# Mutating a nanobody against a Paenibacillus DUF3906 protein

The target is a DUF3906 domain-containing protein from Paenibacillus, or possibly one domain of it.

Target sequence: MYLYKLEVELPDQLTYFVVIAETDEKAFEYVEPVAAKYYIATPEMKSVAIVEKKRMEKGTGYVIETGKI

Starting nanobody (VHH): QVQLQESGGGLVQPGGSLRLSCAASGFTPYDYYDSWVRQAPGEGREWVSMISGTRGTTYYADSVKGRFTIARDNVKNTLYLLMDSLKSDDTAVYYCARRGFERSSLNLRKHPPVWGQGTQVTVSS

Structure prediction before any mutation:
């Protein structure tokens, strides 16, 4: 089991998805179901990239930075 | 170039069942996912279900889990949506879609989806 961070290109923005998956293939496949839970109308996704992948252990996590104020 | 044609829609009473079909013709030279998406009047498109091309793993929206089943017949090149326990909320035009992708290492580039023409499902008493 791994904790994945995926960069997902939408028409007007770049987004990051965090998913738990056994394999890279499953991580890619989970993007659509996860988006469907979050968005009322699922947006078009142009590209998906795995940018980080960590084995699940105590203290595993990601820092997600937003824009500076 | 792949083409998709839905069929099997109709009028049904609440609690009823329907089977939608999506016949695929033509050539798909890449890996893909097949999906069902629905649109009620005046609303956006709602993702319903997906089946992966590689392993046939199935995924469902929470609103349809336990009631709908996606399946694919690789001999007939046909995608199905088996709908049970239908409710008025399920009234919509149902579209099948195939979204191709190309994967290299840690990147997946999605092609624009190919859509069918839609089939109307109406659930009313």
């Amino acid at each position: 089991m791994y904790l994945y961070k995926l960069e997902v290109e939408l028409p007007d923005q770049l987004t990051y998805f965090v998913v738990i998956a056994e394999t890279d293939e499953k991580a890619f496949e989970y993007v659509e179901p996860v988006a469907a839970k979050y968005y009322i109308a699922t947006p078009e996704m142009k590209s998906v990239a795995i940018v980080e992948k960590k084995r699940m252990e105590k203290g595993t996590g990601y820092v997600i930075e937003t824009g500076k104020i | 170039q792949v083409q998709l044609q839905e069929s099997g829609g109709g009028l049904v009473q609440p609690g009823g069942s329907l089977r939608l079909s999506c016949a695929a013709s033509g050539f798909t030279p890449y890996d893909y996912y097949d999906s069902w998406v629905r649109q009620a009047p005046g609303e956006g498109r709602e993702w319903v279900s997906m089946i992966s091309g590689t392993r046939g793993t199935t995924y469902y929206a929470d609103s349809v889990k336990g009631r709908f089943t996606i399946a694919r017949d690789n001999v007939k090149n046909t995608l199905y949506l088996l709908m049970d326990s239908l409710k008025s909320d399920d009234t919509a035009v149902y579209y099948c879609a195939r979204r191709g992708f190309e994967r290299s290492s840690l990147n997946l580039r999605k092609h624009p989806p190919v859509w069918g023409q839609g089939t109307q499902v109406t659930v009313s008493s």

Numbering runs sequentially along each chain and follows no antibody scheme. The target's site combines a helical face, with acidic D24, E25, E29 and E32 beside F28, Y30 and P33, and a strand running from K46 to I50, preceded by the loop residue M45. The binder starts with CDR2 and framework W47 against the helical face, while CDR3 covers target F28 and pairs with the strand. Every structure and every change in binding here comes from prediction, not measurement.

## 1. Y59F/L108W

The thing to know about Y59F/L108W is that it is predicted to weaken binding relative to the start, our first incumbent. Binder Y59, in CDR2, hydrogen-bonds to target E29 and lies against Y30 and P33, while L108, in CDR3, touches target F28 and pairs backbones with V48. Phenylalanine lacks the hydroxyl, and tryptophan may crowd F28, but the mutant has no reliable pose to confirm either explanation.

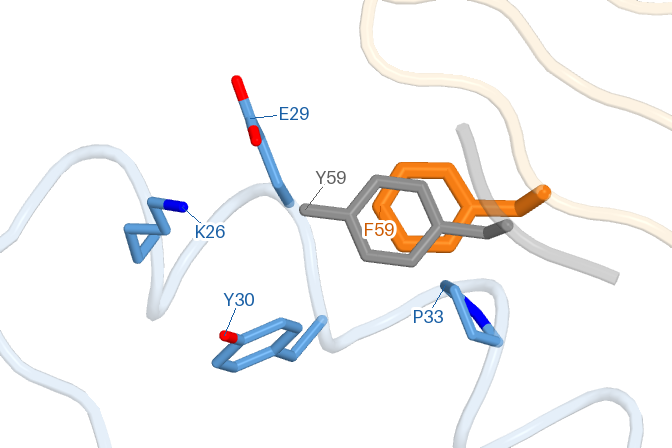
Y59F is shown near target K26, E29, Y30 and P33, with the old side chain gray, the new one orange and target residues blue. These views use one predicted model apiece and draw its polar contacts as dashes; only those that persist from model to model count as bonds in the text.

## 2. Y33F/Y59R

With Y33F/Y59R, the modelled interaction is undermined. Binder Y33, in CDR1, has no persistent target contact, so suspicion falls on Y59, whose ring may fit target Y30 and P33 better than flexible arginine. The mutant's placement is uncertain, and the two mutations cannot be separated.

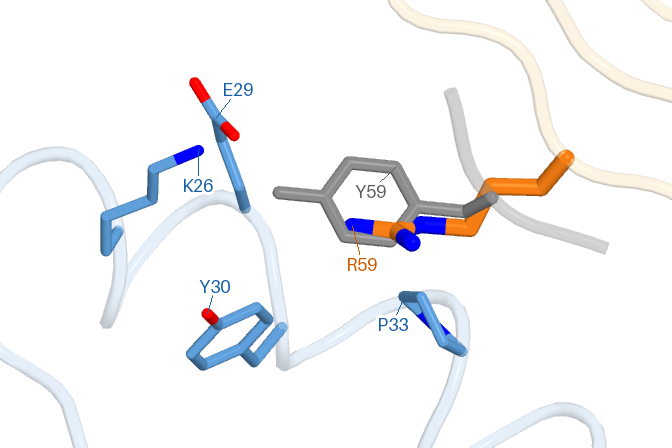
Y59R is shown with target K26, E29, Y30 and P33.

## 3. T57I

The model says T57I weakens the interface. Binder T57, in CDR2, only grazes target K26 and E29. A larger, nonpolar side chain may suit these charged neighbours poorly, though no dependable pose emerges.

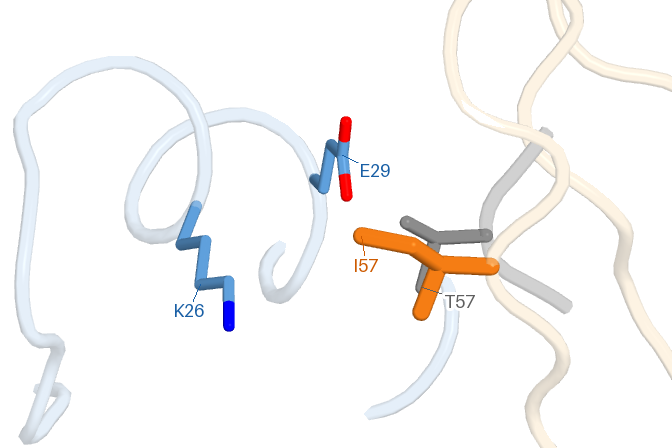
T57I is shown beside target K26 and E29.

## 4. Y59D

The Y59D mutant is expected to bind less tightly than the incumbent. Its pose is unresolved, but this single mutation isolates binder position 59. Aspartate probably gives up the ring's packing and brings negative charge close to target E29.

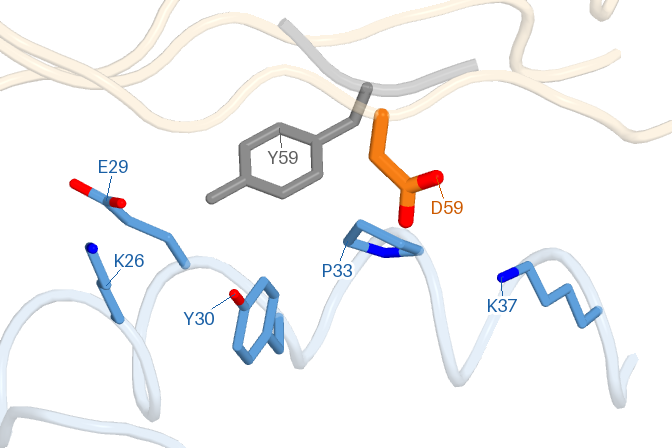
Y59D appears with target K26, E29, Y30, P33 and K37.

## 5. Y59F/R99Y

The point about Y59F/R99Y is that it weakens predicted binding. Binder R99, in CDR3, merely brushes target E44 and M45, whereas Y59F again removes the hydroxyl that can bond to target E29. That loss is a plausible cause, but Y59F is not tested alone and the mutant cannot be placed reliably.

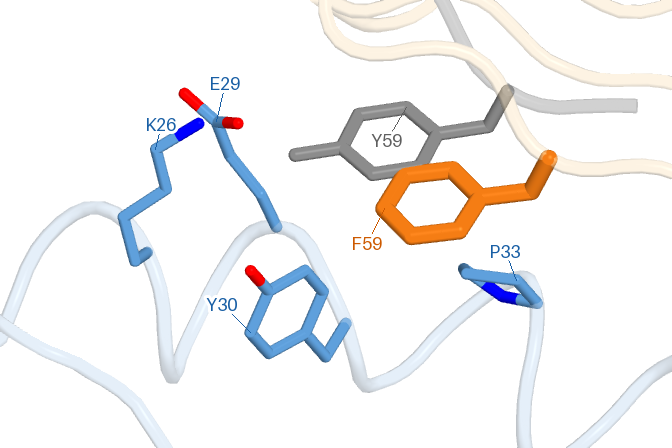
Y59F appears with target K26, E29, Y30 and P33.

## 6. R99I/K110W

Under R99I/K110W, the computed interaction suffers. Binder K110, in CDR3, forms a salt bridge with target E32, rests on M45 and shares a backbone hydrogen bond with K46. Tryptophan may be too bulky here, although the pose is uncertain and R99I could also contribute.

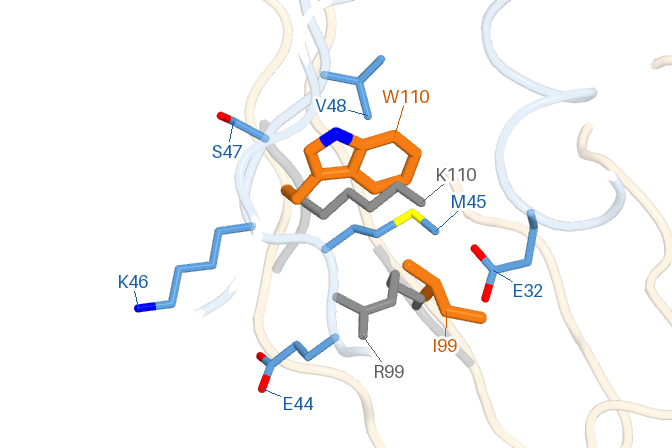
K110W and R99I are laid onto the incumbent's pose, near target E32 and E44 through V48.

## 7. S52R/N107Q

According to the model, S52R/N107Q weakens the interface. Binder S52, in CDR2, lightly touches target E29, and N107, in CDR3, skims target F28, V48 and A49. Both replacements are longer and might not fit, but there is no trustworthy pose to check.

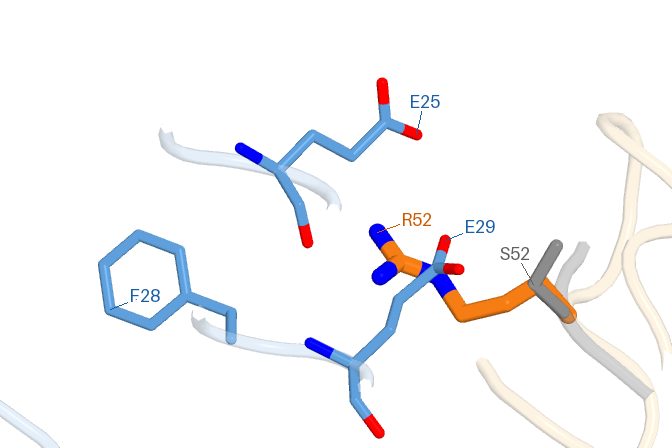
S52R is laid onto the incumbent's pose, near target E25, F28 and E29.

## 8. S52R/K110P

The S52R/K110P mutant is predicted to bind about as well as the incumbent, which stays in place. The pose, however, is different. Binder R52 forms a salt bridge with target E7, hydrogen-bonds to S47 and contacts A49, while P110 meets target F28 in place of the lysine's partners. This tie therefore says little about either mutation in the original arrangement.

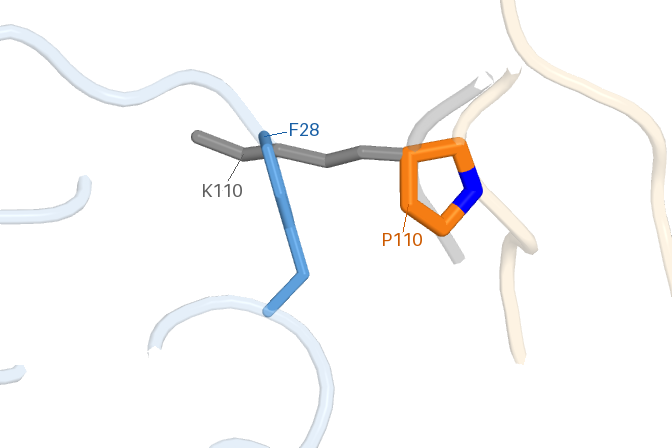
K110P is shown beside target F28, with the old binder laid onto the new pose.

## 9. S105G

The thing to know about S105G is that it strengthens the predicted interaction, making this mutant the incumbent. Serine and glycine at this CDR3 position both only graze target F28, so their contacts do not explain the gain. Glycine may let the loop adopt a more favorable backbone shape.

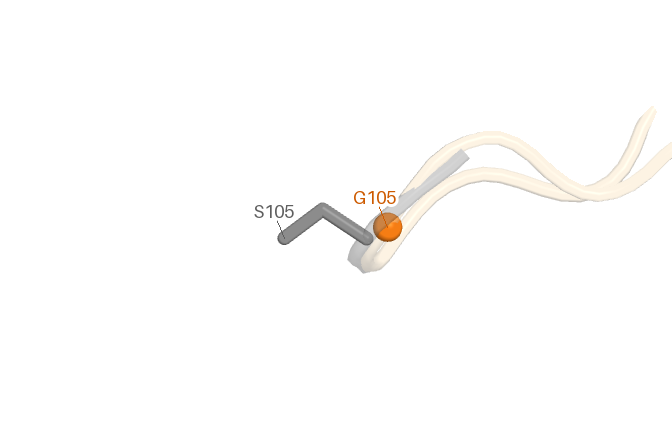
S105G is shown with no target residue close enough to draw.

## 10. M50Y/R103Y

With M50Y/R103Y, the modelled interaction is severely undermined. In the new incumbent, CDR2 residue M50 lies against target E32, and CDR3 residue R103 forms a salt bridge with target D24 while leaning on F28. Tyrosine may be too bulky at the first position and lacks the charge at the second. No reliable pose distinguishes these possibilities.

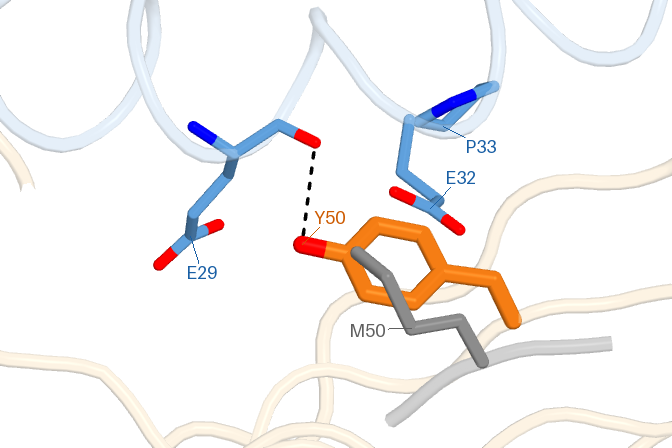
M50Y is shown with target E29, E32 and P33.

## 11. R103Y/K110S

The model says R103Y/K110S greatly weakens the interface. The binder loses the charges that pair with target D24 and E32, and its placement becomes uncertain. The two losses need not matter equally, and serine may also be too small to cover target M45.

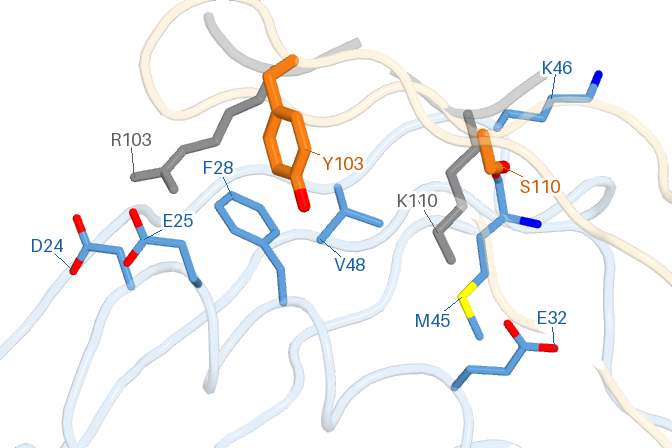
K110S and R103Y appear with target D24, E25, F28, E32, M45, K46 and V48.

## 12. R103Y/P113R

The R103Y/P113R mutant is expected to bind far less tightly than the incumbent. Binder P113, in CDR3, scarcely reaches target E44, and the mutant has no dependable pose. Three large losses now share R103Y, which suggests that the bridge to target D24 matters, although none isolates it.

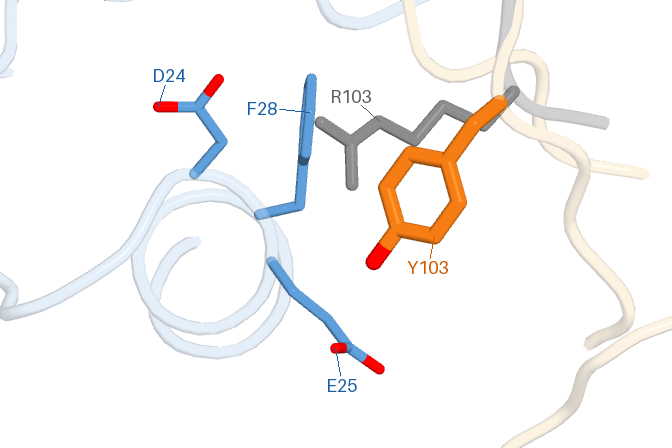
R103Y is shown with target D24, E25 and F28.

## 13. N107V/K110P

What matters about N107V/K110P is that it greatly strengthens predicted binding, and both mutations join S105G in the incumbent. Binder V107 skims the same target residues as the asparagine. P110 keeps contact with target M45 but loses the E32 salt bridge and, having no backbone NH, the hydrogen bond to K46.

Elsewhere, binder W47 gains packing against target E32, and binder D62 gains a salt bridge with target K37. Valine and proline both restrict the backbone and may settle CDR3 favorably, but neither earns the credit alone. The lysine's salt bridge appears dispensable in this setting.

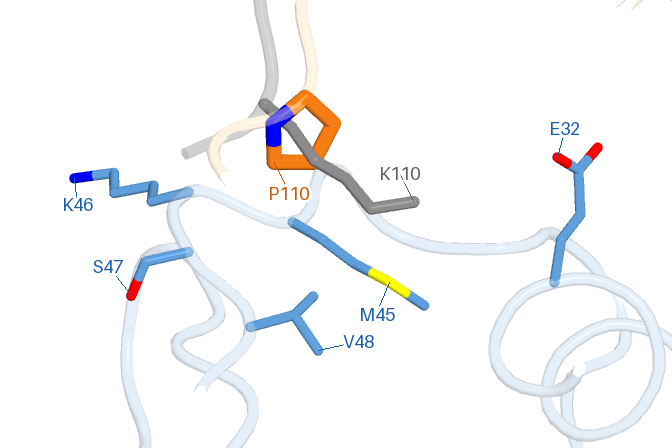
K110P is shown with target E32 and M45 through V48.

## 14. R55T/P110L

Due to R55T/P110L, the computed interaction is reinforced, and both mutations are carried forward. Binder R55, in CDR2, pairs with target E25 in the starting design but has no lasting contact by this stage. T55 fits against target E25 and E29 and hydrogen-bonds to E29. Nearby, binder T54 gains a hydrogen bond to target E25, and T57 settles against target K26.

Leucine at binder position 110 restores the backbone NH and the bond to target K46, while contacting both M45 and K46. Either half of the interface could account for the gain.

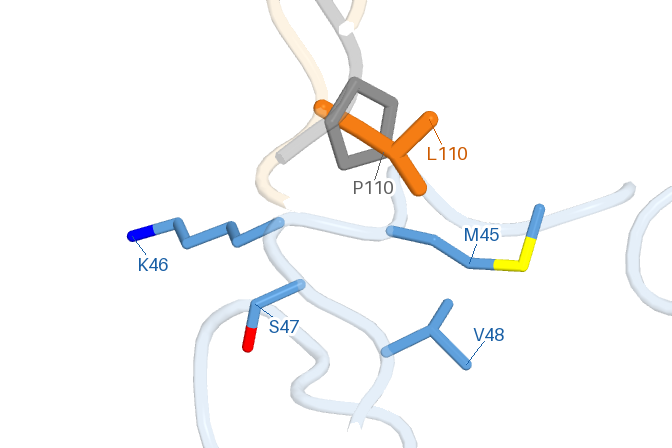
P110L is shown with target M45, K46, S47 and V48.

## 15. L106Y

The model says L106Y leaves the interface about as strong as before, so the incumbent stays. At this CDR3 position, leucine and tyrosine both lie against target I50 and hydrogen-bond to it through the backbone. A main-chain bond needs no particular side chain, which may explain the tolerance.

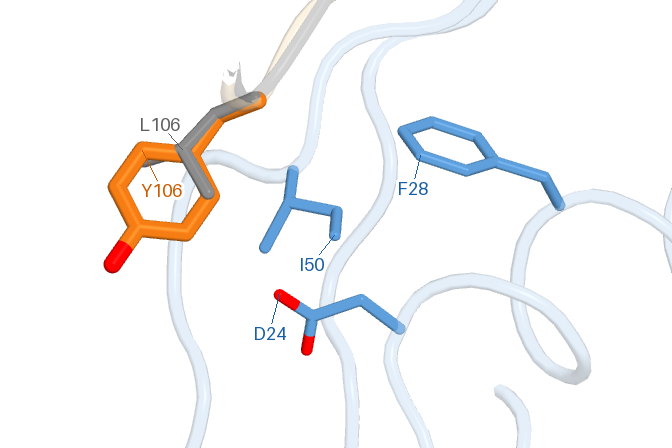
L106Y is shown with target D24, F28 and I50.

## 16. Y59S/L106Q

The Y59S/L106Q mutant is predicted to bind much less tightly than the incumbent. Binder Q106 preserves the contacts with target I50, but S59 retains only P33, losing E29 and Y30. Hydrogen bonds from binder S35 and W47 to target E32, and from binder T54 to target E25, also disappear, and binder K65 approaches the like-charged target K37.

New contacts from binder T57 to target E29 and from binder V107 to target A49 apparently do not compensate. Y59S is the likelier cause, in keeping with the other mutants at that position.

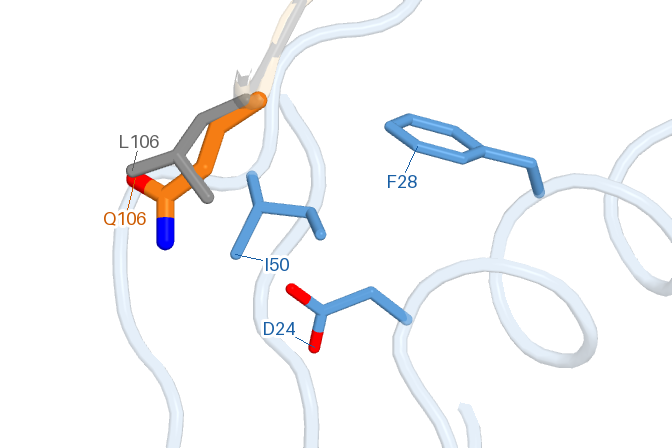
L106Q is shown with target D24, F28 and I50.

## The final design and what the target wants

The best design overall is mutant 14, which carries R55T/S105G/N107V/K110L relative to the start. It is predicted to bind far better than the start, with a confidently modelled interface.

Final sequence: QVQLQESGGGLVQPGGSLRLSCAASGFTPYDYYDSWVRQAPGEGREWVSMISGTTGTTYYADSVKGRFTIARDNVKNTLYLLMDSLKSDDTAVYYCARRGFERSGLVLRLHPPVWGQGTQVTVSS

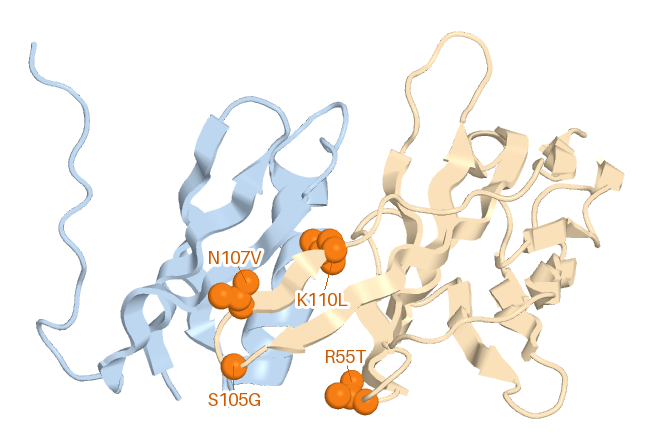
The whole final complex is shown with the target pale blue, the binder pale orange and the side chains that differ from the start as orange spheres.

On the helical face, the predictions favor tyrosine at binder position 59, where it both hydrogen-bonds to target E29 and covers Y30 and P33. Small hydroxyl-bearing binder residues serve the target's glutamates: S52 and T55 bond to E29, T54 to E25, and S35 to E32. Binder Y33, W47 and M50 supply packing around them, and arginine at binder position 103 reaches both target D24 and F28.

Along the strand, the predictions favor backbone pairing from binder positions 106, 108 and 110 to target I50, V48 and K46. Leucine suits all three, and tyrosine is tolerated at 106. Glycine at 105 is favored despite little direct contact, and valine at 107 belongs to a favorable pair.

The predictions argue against replacing binder Y59 or putting isoleucine at 57. Less certainly, because the evidence comes from paired mutations, they also disfavor tyrosine at 50 or 103 and tryptophan at 108 or 110.